User: I want a nanobody to hold a patch on a bacterial thioesterase where oily side chains (leucine, phenylalanine, proline, isoleucine) sit right beside several acids and a lysine. Oily surface gains from being covered, but a charge buried without a partner is costly. How can one binder serve both?
Target, the thioesterase: MRFTIKQAVRFRDLDAMGHVNNATYFTYMEEARKEFFNHLLNCASPEDFPFVLAGISCNFSKPIQLKDKVLAVDLWLTHLGRKSFTFSYELYRPDEPSWVFATGESVQVFYDYQQNKSIEIPTDFKVKVQQYLGPKGKS
Starting nanobody: EVQLVESGGGVVQPGGSLRLSCVASRIGAFLFLMAWYRQTPGNQRDWLATIAFTGRTDYADSVKGRFTVSRDNAKNTVYLQMNSLRPEDTALYYCRDEVDGYWGQGTLVTVSS

Predicted structure:
Amino acid sequence: MRFTIKQAVRFRDLDAMGHVNNATYFTYMEEARKEFFNHLLNCASPEDFPFVLAGISCNFSKPIQLKDKVLAVDLWLTHLGRKSFTFSYELYRPDEPSWVFATGESVQVFYDYQQNKSIEIPTDFKVKVQQYLGPKGKS
Amino acid sequence: EVQLVESGGGVVQPGGSLRLSCVASRIGAFLFLMAWYRQTPGNQRDWLATIAFTGRTDYADSVKGRFTVSRDNAKNTVYLQMNSLRPEDTALYYCRDEVDGYWGQGTLVTVSS
């Protein structure tokens, strides 16, 4: 299944052209990660995340404007490896899900900050996220 | 389903020290957010300290400067170092998995002359 949040479009998100700044799409993806880990692990702070971000990308399809008011962000796993896992994202209109603003992807690597090294994903974490594992886009 | 086992409790004189351990009973356990609590008879369990997987800690005011929580992720073990112990620290001490709500059985600490 996909984890979904609602994100308000704020005036401060807009650039001079009246569109949400492309950099802000990554902020929306980050908010989805924060809400997901709060749901999954009772984690209120990114400082407590047991991983480092190895890469992140976004494909922009349609501009987000203030008149959109609210967007939905789906987050799910498309890869669950030995040390790393991949989130996929879809940003869309809540009332018109076929209207996709952007798609995204991020790669997280499990990390032990005390030893300053990557580690294998614990089995219990793999179990907790299994229900969110799915294909990228259509199966 | 994860069993948490506390140990290290005992009797100690005022001003003394004890180190408590909390170990997960199963390989593959993920101790993401762990805490120590204590309880005296007739009272609620009081939160003392929390430690995240990353090593980030937080403490109740009543124990700051005297108690230190730490962890060894390789051993799935969390520790509570208790220094400058006082008679009012006498309690049953529990560790708890803050994500899934599992409690250990508790270990008794008695601070007495």

Model: By setting each kind of side chain opposite its match. In the starting model, the binder's F30 and F32, in CDR1, cover target L41 and P50, while F53, in CDR2, lies against target P50 and I119. Around them, binder R26 pairs with target D124, binder R56 with target D48, and binder D100, in CDR3, with target K128. Residues are numbered straight along each chain, not by an antibody scheme. The structures and binding outcomes here are all model predictions, so experiments could show something different.

User: Take G to L at position 28, in CDR1. The backbone of that glycine hydrogen-bonds with the backbone of target D124. I'm worried the mutation might wreck binding. Should I be?

Model: Yes, binding is predicted to worsen plainly. The model doesn't place L28 reliably, so no new contacts can be read from it. Glycine has no side chain, so leucine's bulk may crowd a spot where the two backbones run close. The starting design remains the running best.

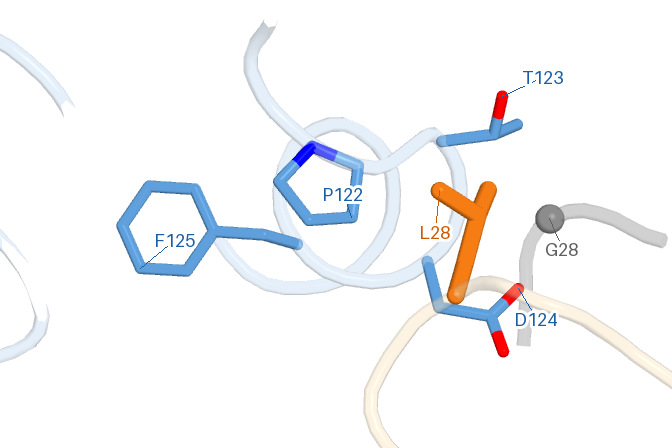
G to L at position 28, laid onto the starting pose, with the old side chain in gray, the new one in orange and target residues P122, T123, D124 and F125 in blue. Dashes in these pictures mark polar contacts in a single prediction; the discussion ignores those that don't recur across predictions.

User: What's V to I at position 99 likely to do to binding? V99 sits in CDR3 and rests against target L41.

Model: Likely diminish it; the mutant is predicted to be plainly worse than the running best. The position of I99 is too uncertain to say what it touches. Both residues are oily, so lost oiliness isn't the explanation. Isoleucine is slightly larger, and the extra bulk may fit poorly here.

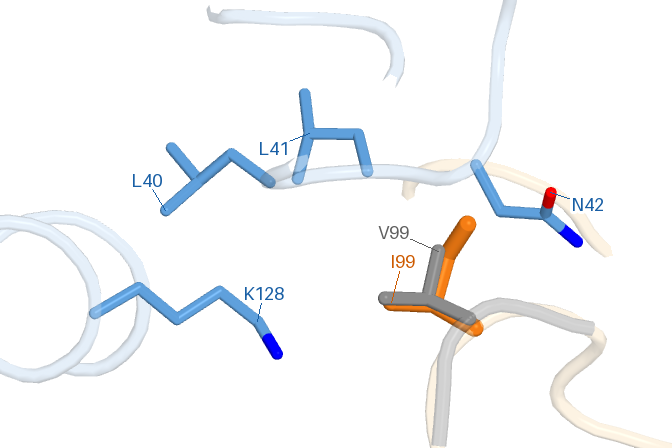
V to I at position 99, near target residues L40, L41, N42 and K128.

User: In the computational model, does F to N at position 53 tighten or loosen the complex with the target? F53 is the CDR2 ring lying against target P50 and I119.

Model: It loosens the complex, by a plain margin. N53 has no dependable modelled position. The likely reason is polarity: asparagine is smaller and polar, a poor substitute for an oily ring facing proline and isoleucine.

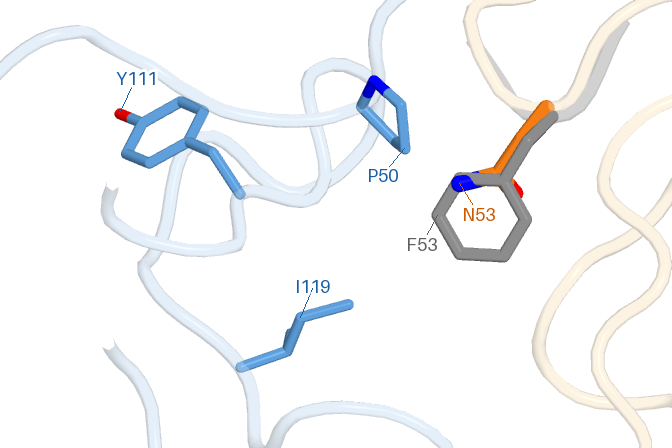
F to N at position 53, near target residues P50, Y111 and I119.

User: Now a triple mutant of the running best: G to T at position 28, F to L at position 32 and A to S at position 52. G28 has its backbone bond with target D124, F32 packs on target L41, C43, D48 and P50, and A52, in CDR2, sits against target D48. How would the three change the binder's engagement with the target?

Model: They weaken engagement, and the predicted loss is large. None of the new side chains is placed with confidence. Leucine keeps F32's oiliness but not its flat ring, which may matter, yet with three mutations at once the blame can't be assigned.

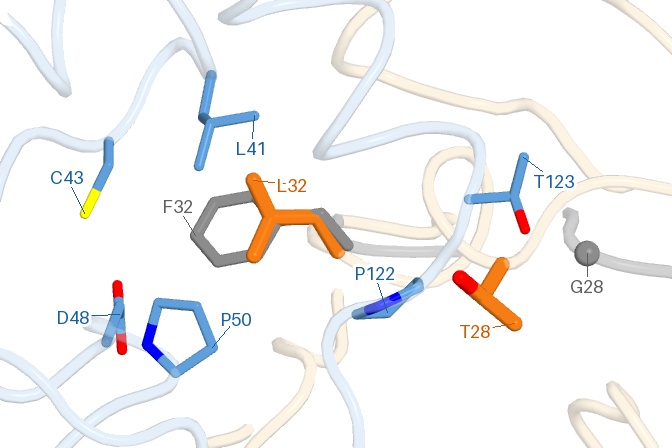
F to L at position 32 and G to T at position 28, laid onto the earlier pose, near target residues L41, C43, D48, P50, P122 and T123.

User: Another CDR1 set: G to L at position 28, F to L at position 30 and F to W at position 32. F30 packs on target L41, P50, F110, P122 and F125, and its backbone hydrogen-bonds to D124. G28 and F32 have the contacts already described. I'm worried this might wreck binding. Should I be?

Model: Yes, binding is predicted to worsen by a large margin. The model can't settle where the three new residues go. All of them are oily, so the trouble is more likely size and shape than polarity, though which mutation does the harm is unresolved.

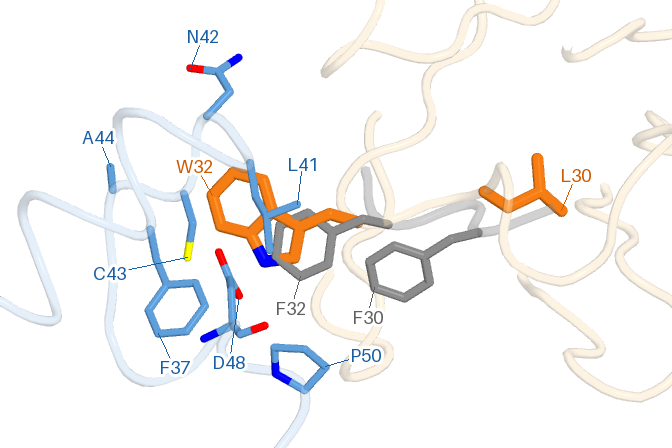
F to W at position 32 and F to L at position 30, laid onto the earlier pose, near target residues F37, L41, N42, C43, A44, D48 and P50.

User: What's the combination of A to H at position 29, F to L at position 53 and R to K at position 56 likely to do to binding? A29 only grazes target D124, F53 covers target P50 and I119, and R56, in CDR2, packs on target D48 and forms a salt bridge with it.

Model: Likely diminish it, and severely. No trustworthy contacts emerge for H29, L53 or K56. Lysine keeps the positive charge and leucine keeps the oiliness, so those two properties alone may not be enough. The mutations came together, so that remains a guess.

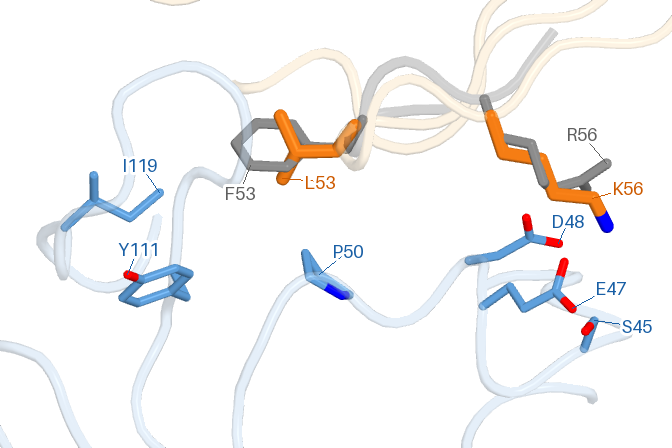
R to K at position 56 and F to L at position 53, near target residues S45, E47, D48, P50, Y111 and I119.

User: In the computational model, do R to H at position 26, R to Q at position 56 and D to N at position 100 together tighten or loosen the complex? In the running best, these residues form salt bridges with target D124, D48 and K128 respectively.

Model: They loosen it, with a large predicted loss. The replacements have no clear modelled contacts. Glutamine and asparagine are neutral and histidine is mostly so at neutral pH, so weakened charge pairing is the natural inference. How much each pair contributes can't be told from this mutant.

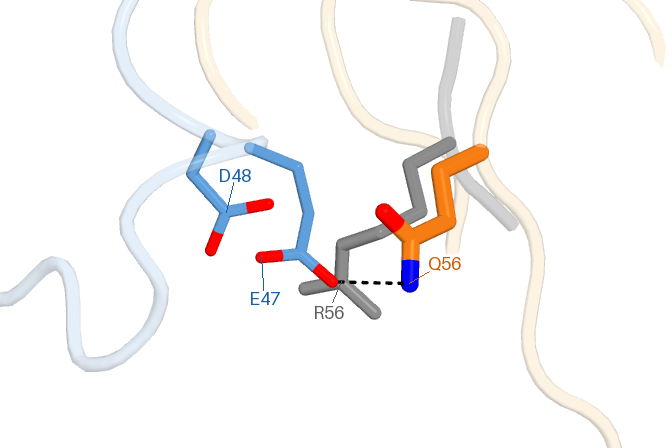
R to Q at position 56, near target residues E47 and D48.

User: How would T to D at position 54 change the binder's engagement with the target? T54, in CDR2, packs on target D48 and Y113.

Model: It weakens engagement, and this single mutation carries a large predicted penalty. D54 isn't confidently positioned, but charge offers a simple reason: aspartate brings a negative charge close to the target's own acid, D48, and the two should repel.

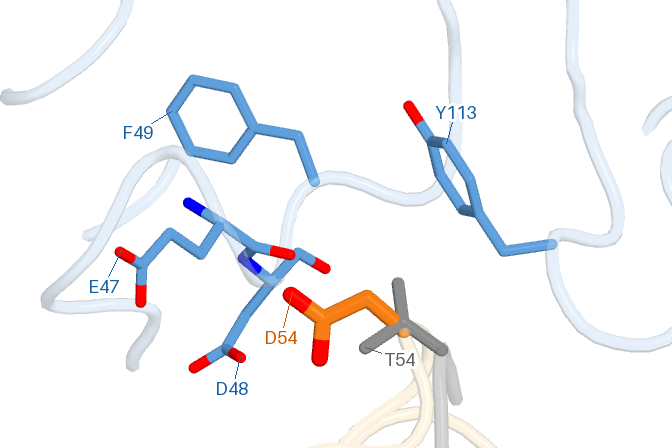
T to D at position 54, laid onto the earlier pose, near target residues E47, D48, F49 and Y113.

User: Next, G to E at position 28, F to N at position 30 and D to N at position 100. That changes the glycine beside target D124, the ring packed among target L41, P50, F110, P122 and F125, and the partner of target K128. I'm worried the set might wreck binding. Should I be?

Model: Yes, binding is expected to be far worse. Where the new side chains settle is unclear. The mutant swaps an oily ring for a polar group, gives up a charge pair and adds a negative charge near D124. Any of these could hurt, and the prediction doesn't separate them.

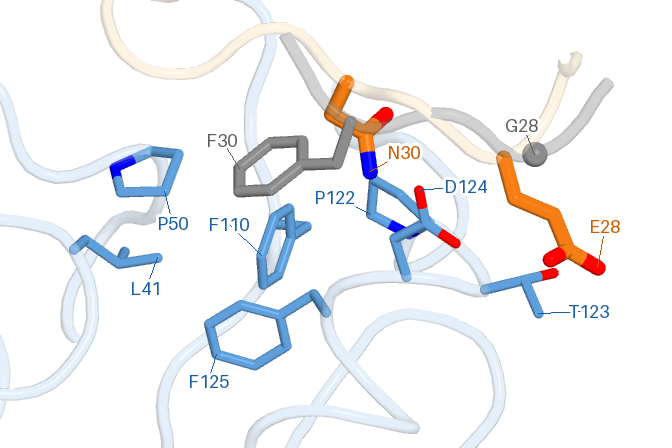
F to N at position 30 and G to E at position 28, laid onto the earlier pose, near target residues L41, P50, F110, P122, T123, D124 and F125.

User: What's R to A at position 56, on its own, likely to do to binding? This is the arginine that packs on target D48 and pairs with its charge.

Model: Likely diminish it, again by a large margin. The model offers no firm contacts for A56. Alanine has neither the positive charge nor the reach of arginine, so target D48 probably loses its partner.

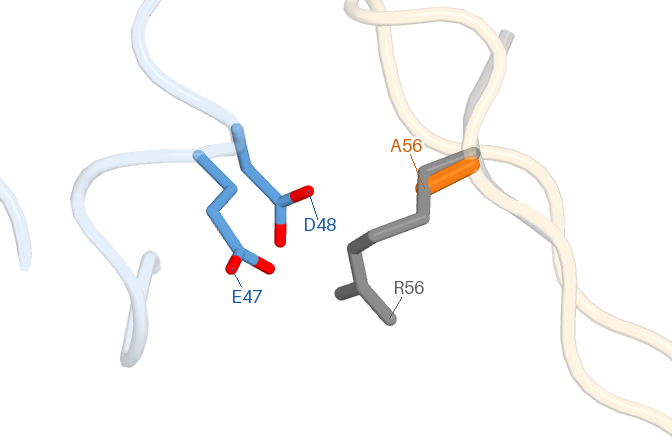
R to A at position 56, laid onto the earlier pose, near target residues E47 and D48.

User: In the computational model, does G to N at position 28 tighten or loosen the complex? The running best still has glycine there, its backbone bonded to that of target D124.

Model: It loosens the complex plainly, though not on the scale of the arginine mutant. N28 lacks a dependable position. Asparagine is polar where leucine was oily, yet both are predicted to hurt, which fits the idea that a side chain of either kind is unwelcome here.

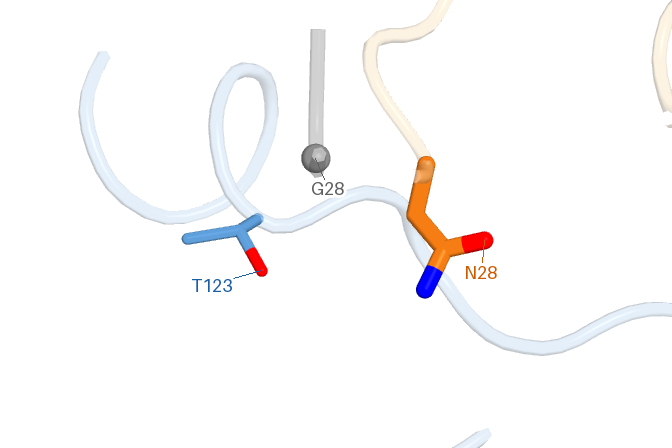
G to N at position 28, laid onto the earlier pose, near target residue T123.

User: How would A to I at position 52 change the binder's engagement with the target? A52 is the small CDR2 residue against target D48.

Model: It weakens engagement, with a large predicted loss. I52 can't be placed with confidence. Isoleucine is much bulkier than alanine and offers nothing to an acid, so crowding beside D48 is a reasonable suspicion.

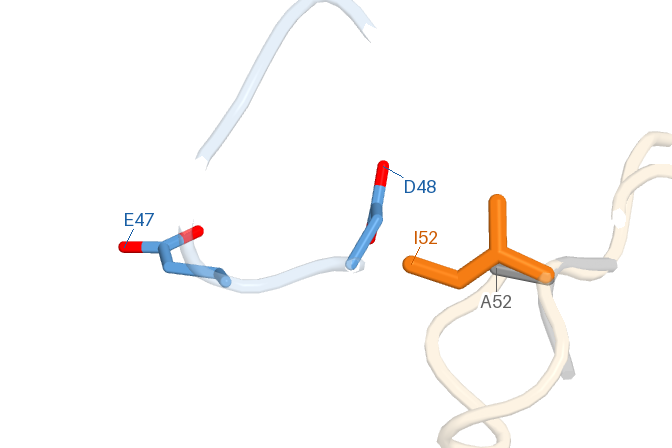
A to I at position 52, laid onto the earlier pose, near target residues E47 and D48.

User: Consider R to Y at position 56, again replacing the partner of target D48. I'm worried the mutation might wreck binding. Should I be?

Model: Yes, binding is predicted to worsen greatly. The modelled contacts of Y56 are too unsure to use. Tyrosine is large, so size alone doesn't seem to rescue this position; the missing positive charge is the likelier cause.

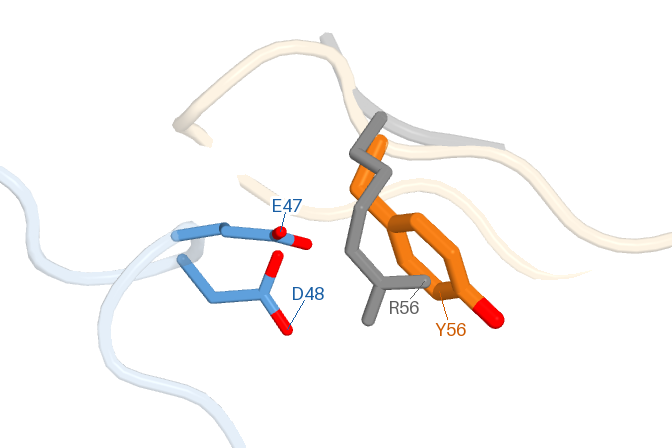
R to Y at position 56, laid onto the earlier pose, near target residues E47 and D48.

User: What's F to Y at position 32 likely to do to binding? F32 packs on target L41, C43, D48 and P50.

Model: Likely enhance it; the mutant is predicted to be plainly better. Y32 keeps all of that packing, and its side chain adds a hydrogen bond to the backbone of target D48. Tyrosine retains the aromatic ring and gains a hydroxyl, which probably explains the benefit. This mutation is carried forward, so the running best now has Y32.

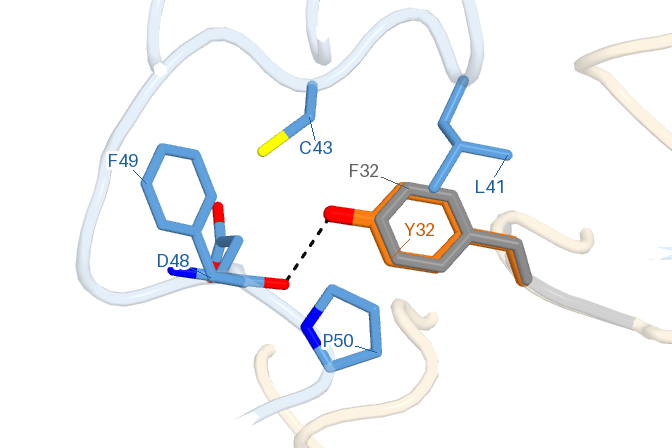
F to Y at position 32, near target residues L41, C43, D48, F49 and P50.

User: Starting from that Y32 design, in the computational model, does R to G at position 56 tighten or loosen the complex? R56 now packs on target E47 as well as D48, and keeps its salt bridge with D48.

Model: It loosens the complex, by a large margin. No contacts can be assigned to G56 with any confidence. Glycine removes the whole side chain, charge included, so the two target acids likely go unanswered. The Y32 design remains the running best.

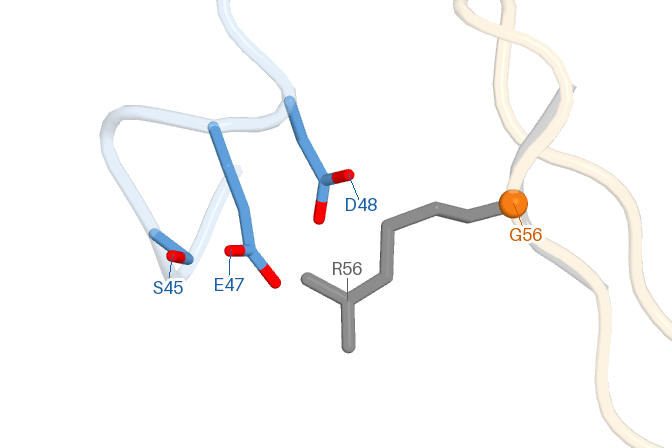
R to G at position 56, laid onto the earlier pose, near target residues S45, E47 and D48.

User: Now F to Y at position 53, D to K at position 58 and V to T at position 99, all on the Y32 design. F53 packs on target P50 and I119, D58, in CDR2, has no steady target contact, and V99 packs on target L41. How would they change the binder's engagement with the target?

Model: They strengthen engagement, with a plain predicted gain. Y53 keeps P50 and I119 and adds packing on target D112. T99 still packs on L41, and its side chain now hydrogen-bonds to that residue's backbone. K58 makes no steady contact. Elsewhere, Y32 gains a hydrogen bond to target D124 and F30 gains packing on I119, while F30 loses L41 and F125 and G28 loses its backbone bond. The added hydroxyls may help, but the three mutations aren't separated. All three are carried forward.

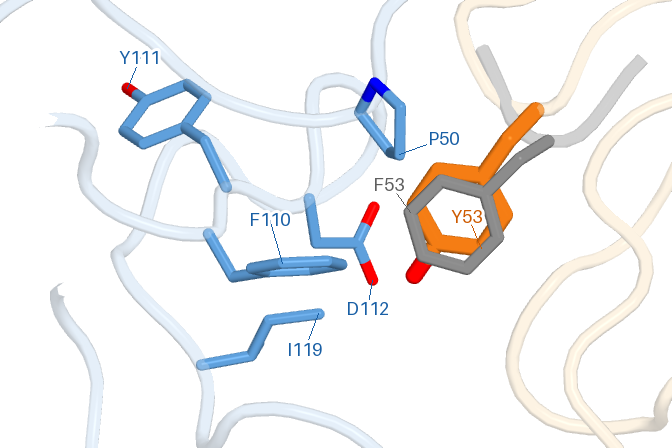
F to Y at position 53, near target residues P50, F110, Y111, D112 and I119.

User: In this new running best, take Y to L at position 32. Y32 packs on target L41, P50 and D124 and hydrogen-bonds to D124. I'm worried the mutation might wreck binding. Should I be?

Model: Yes, binding is predicted to be far worse. L32 still packs on L41 and P50, and on C43, but the hydrogen bond to D124 is gone. Binder Y53 also loses its packing on D112, and binder N73, in the framework, its hydrogen bond there. G28 regains its backbone bond, evidently without making up the loss. Leucine is oily but has neither ring nor hydroxyl, which probably accounts for much of this.

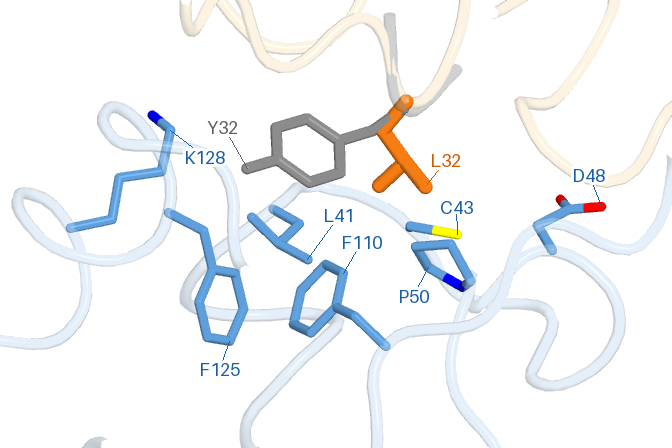
Y to L at position 32, near target residues L41, C43, D48, P50, F110, F125 and K128.

User: Which design stands as the best overall, then?

Model: The one carrying Y32, Y53, K58 and T99. It is predicted to be far better than the starting nanobody, and its modelled interface is moderately confident.
Best design: EVQLVESGGGVVQPGGSLRLSCVASRIGAFLYLMAWYRQTPGNQRDWLATIAYTGRTKYADSVKGRFTVSRDNAKNTVYLQMNSLRPEDTALYYCRDETDGYWGQGTLVTVSS

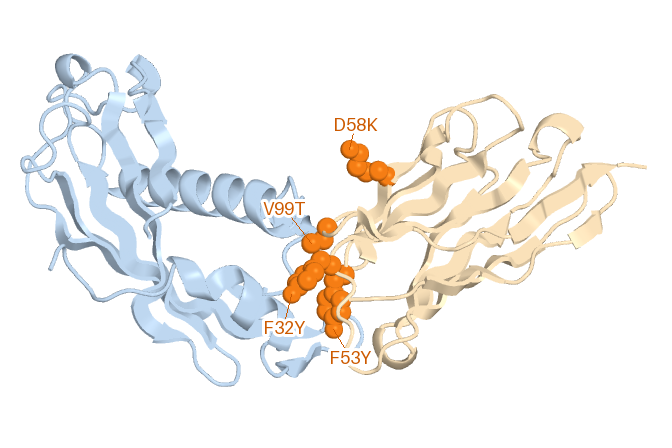
The whole final complex, with the target in pale blue, the binder in pale orange and the side chains that differ from the start as orange spheres.

User: So what does this target want from a binder?

Model: The predictions favor aromatic rings over the oily patch, with a polar group at the edge. Position 32 is the clearest case: tyrosine is preferred to phenylalanine, and leucine is much worse than tyrosine. At position 53 an aromatic ring also looks right. Asparagine hurts there alone, while tyrosine's benefit comes from a shared mutant. F30 covers target P50, F110, I119 and P122 in the final model and seems worth keeping, though its replacements were only tried in combinations.

Against the target's acids, they favor arginine at position 56, where it pairs with E47 and D48. Alanine, tyrosine and glycine each cost a great deal there, and lysine was never tested alone. Avoid adding negative charge nearby, as aspartate at position 54 shows; threonine there hydrogen-bonds to the backbone of E47. D100 faces target K128 and is probably best left acidic, but that rests on combined mutants.

Tight spots call for small residues. Keep alanine at position 52, where isoleucine is costly, and glycine at position 28, where leucine and asparagine both hurt, even though its backbone bond is absent from the best model. At position 99, avoid isoleucine; threonine suits the best design, but its own share of the gain is unknown, as is that of K58.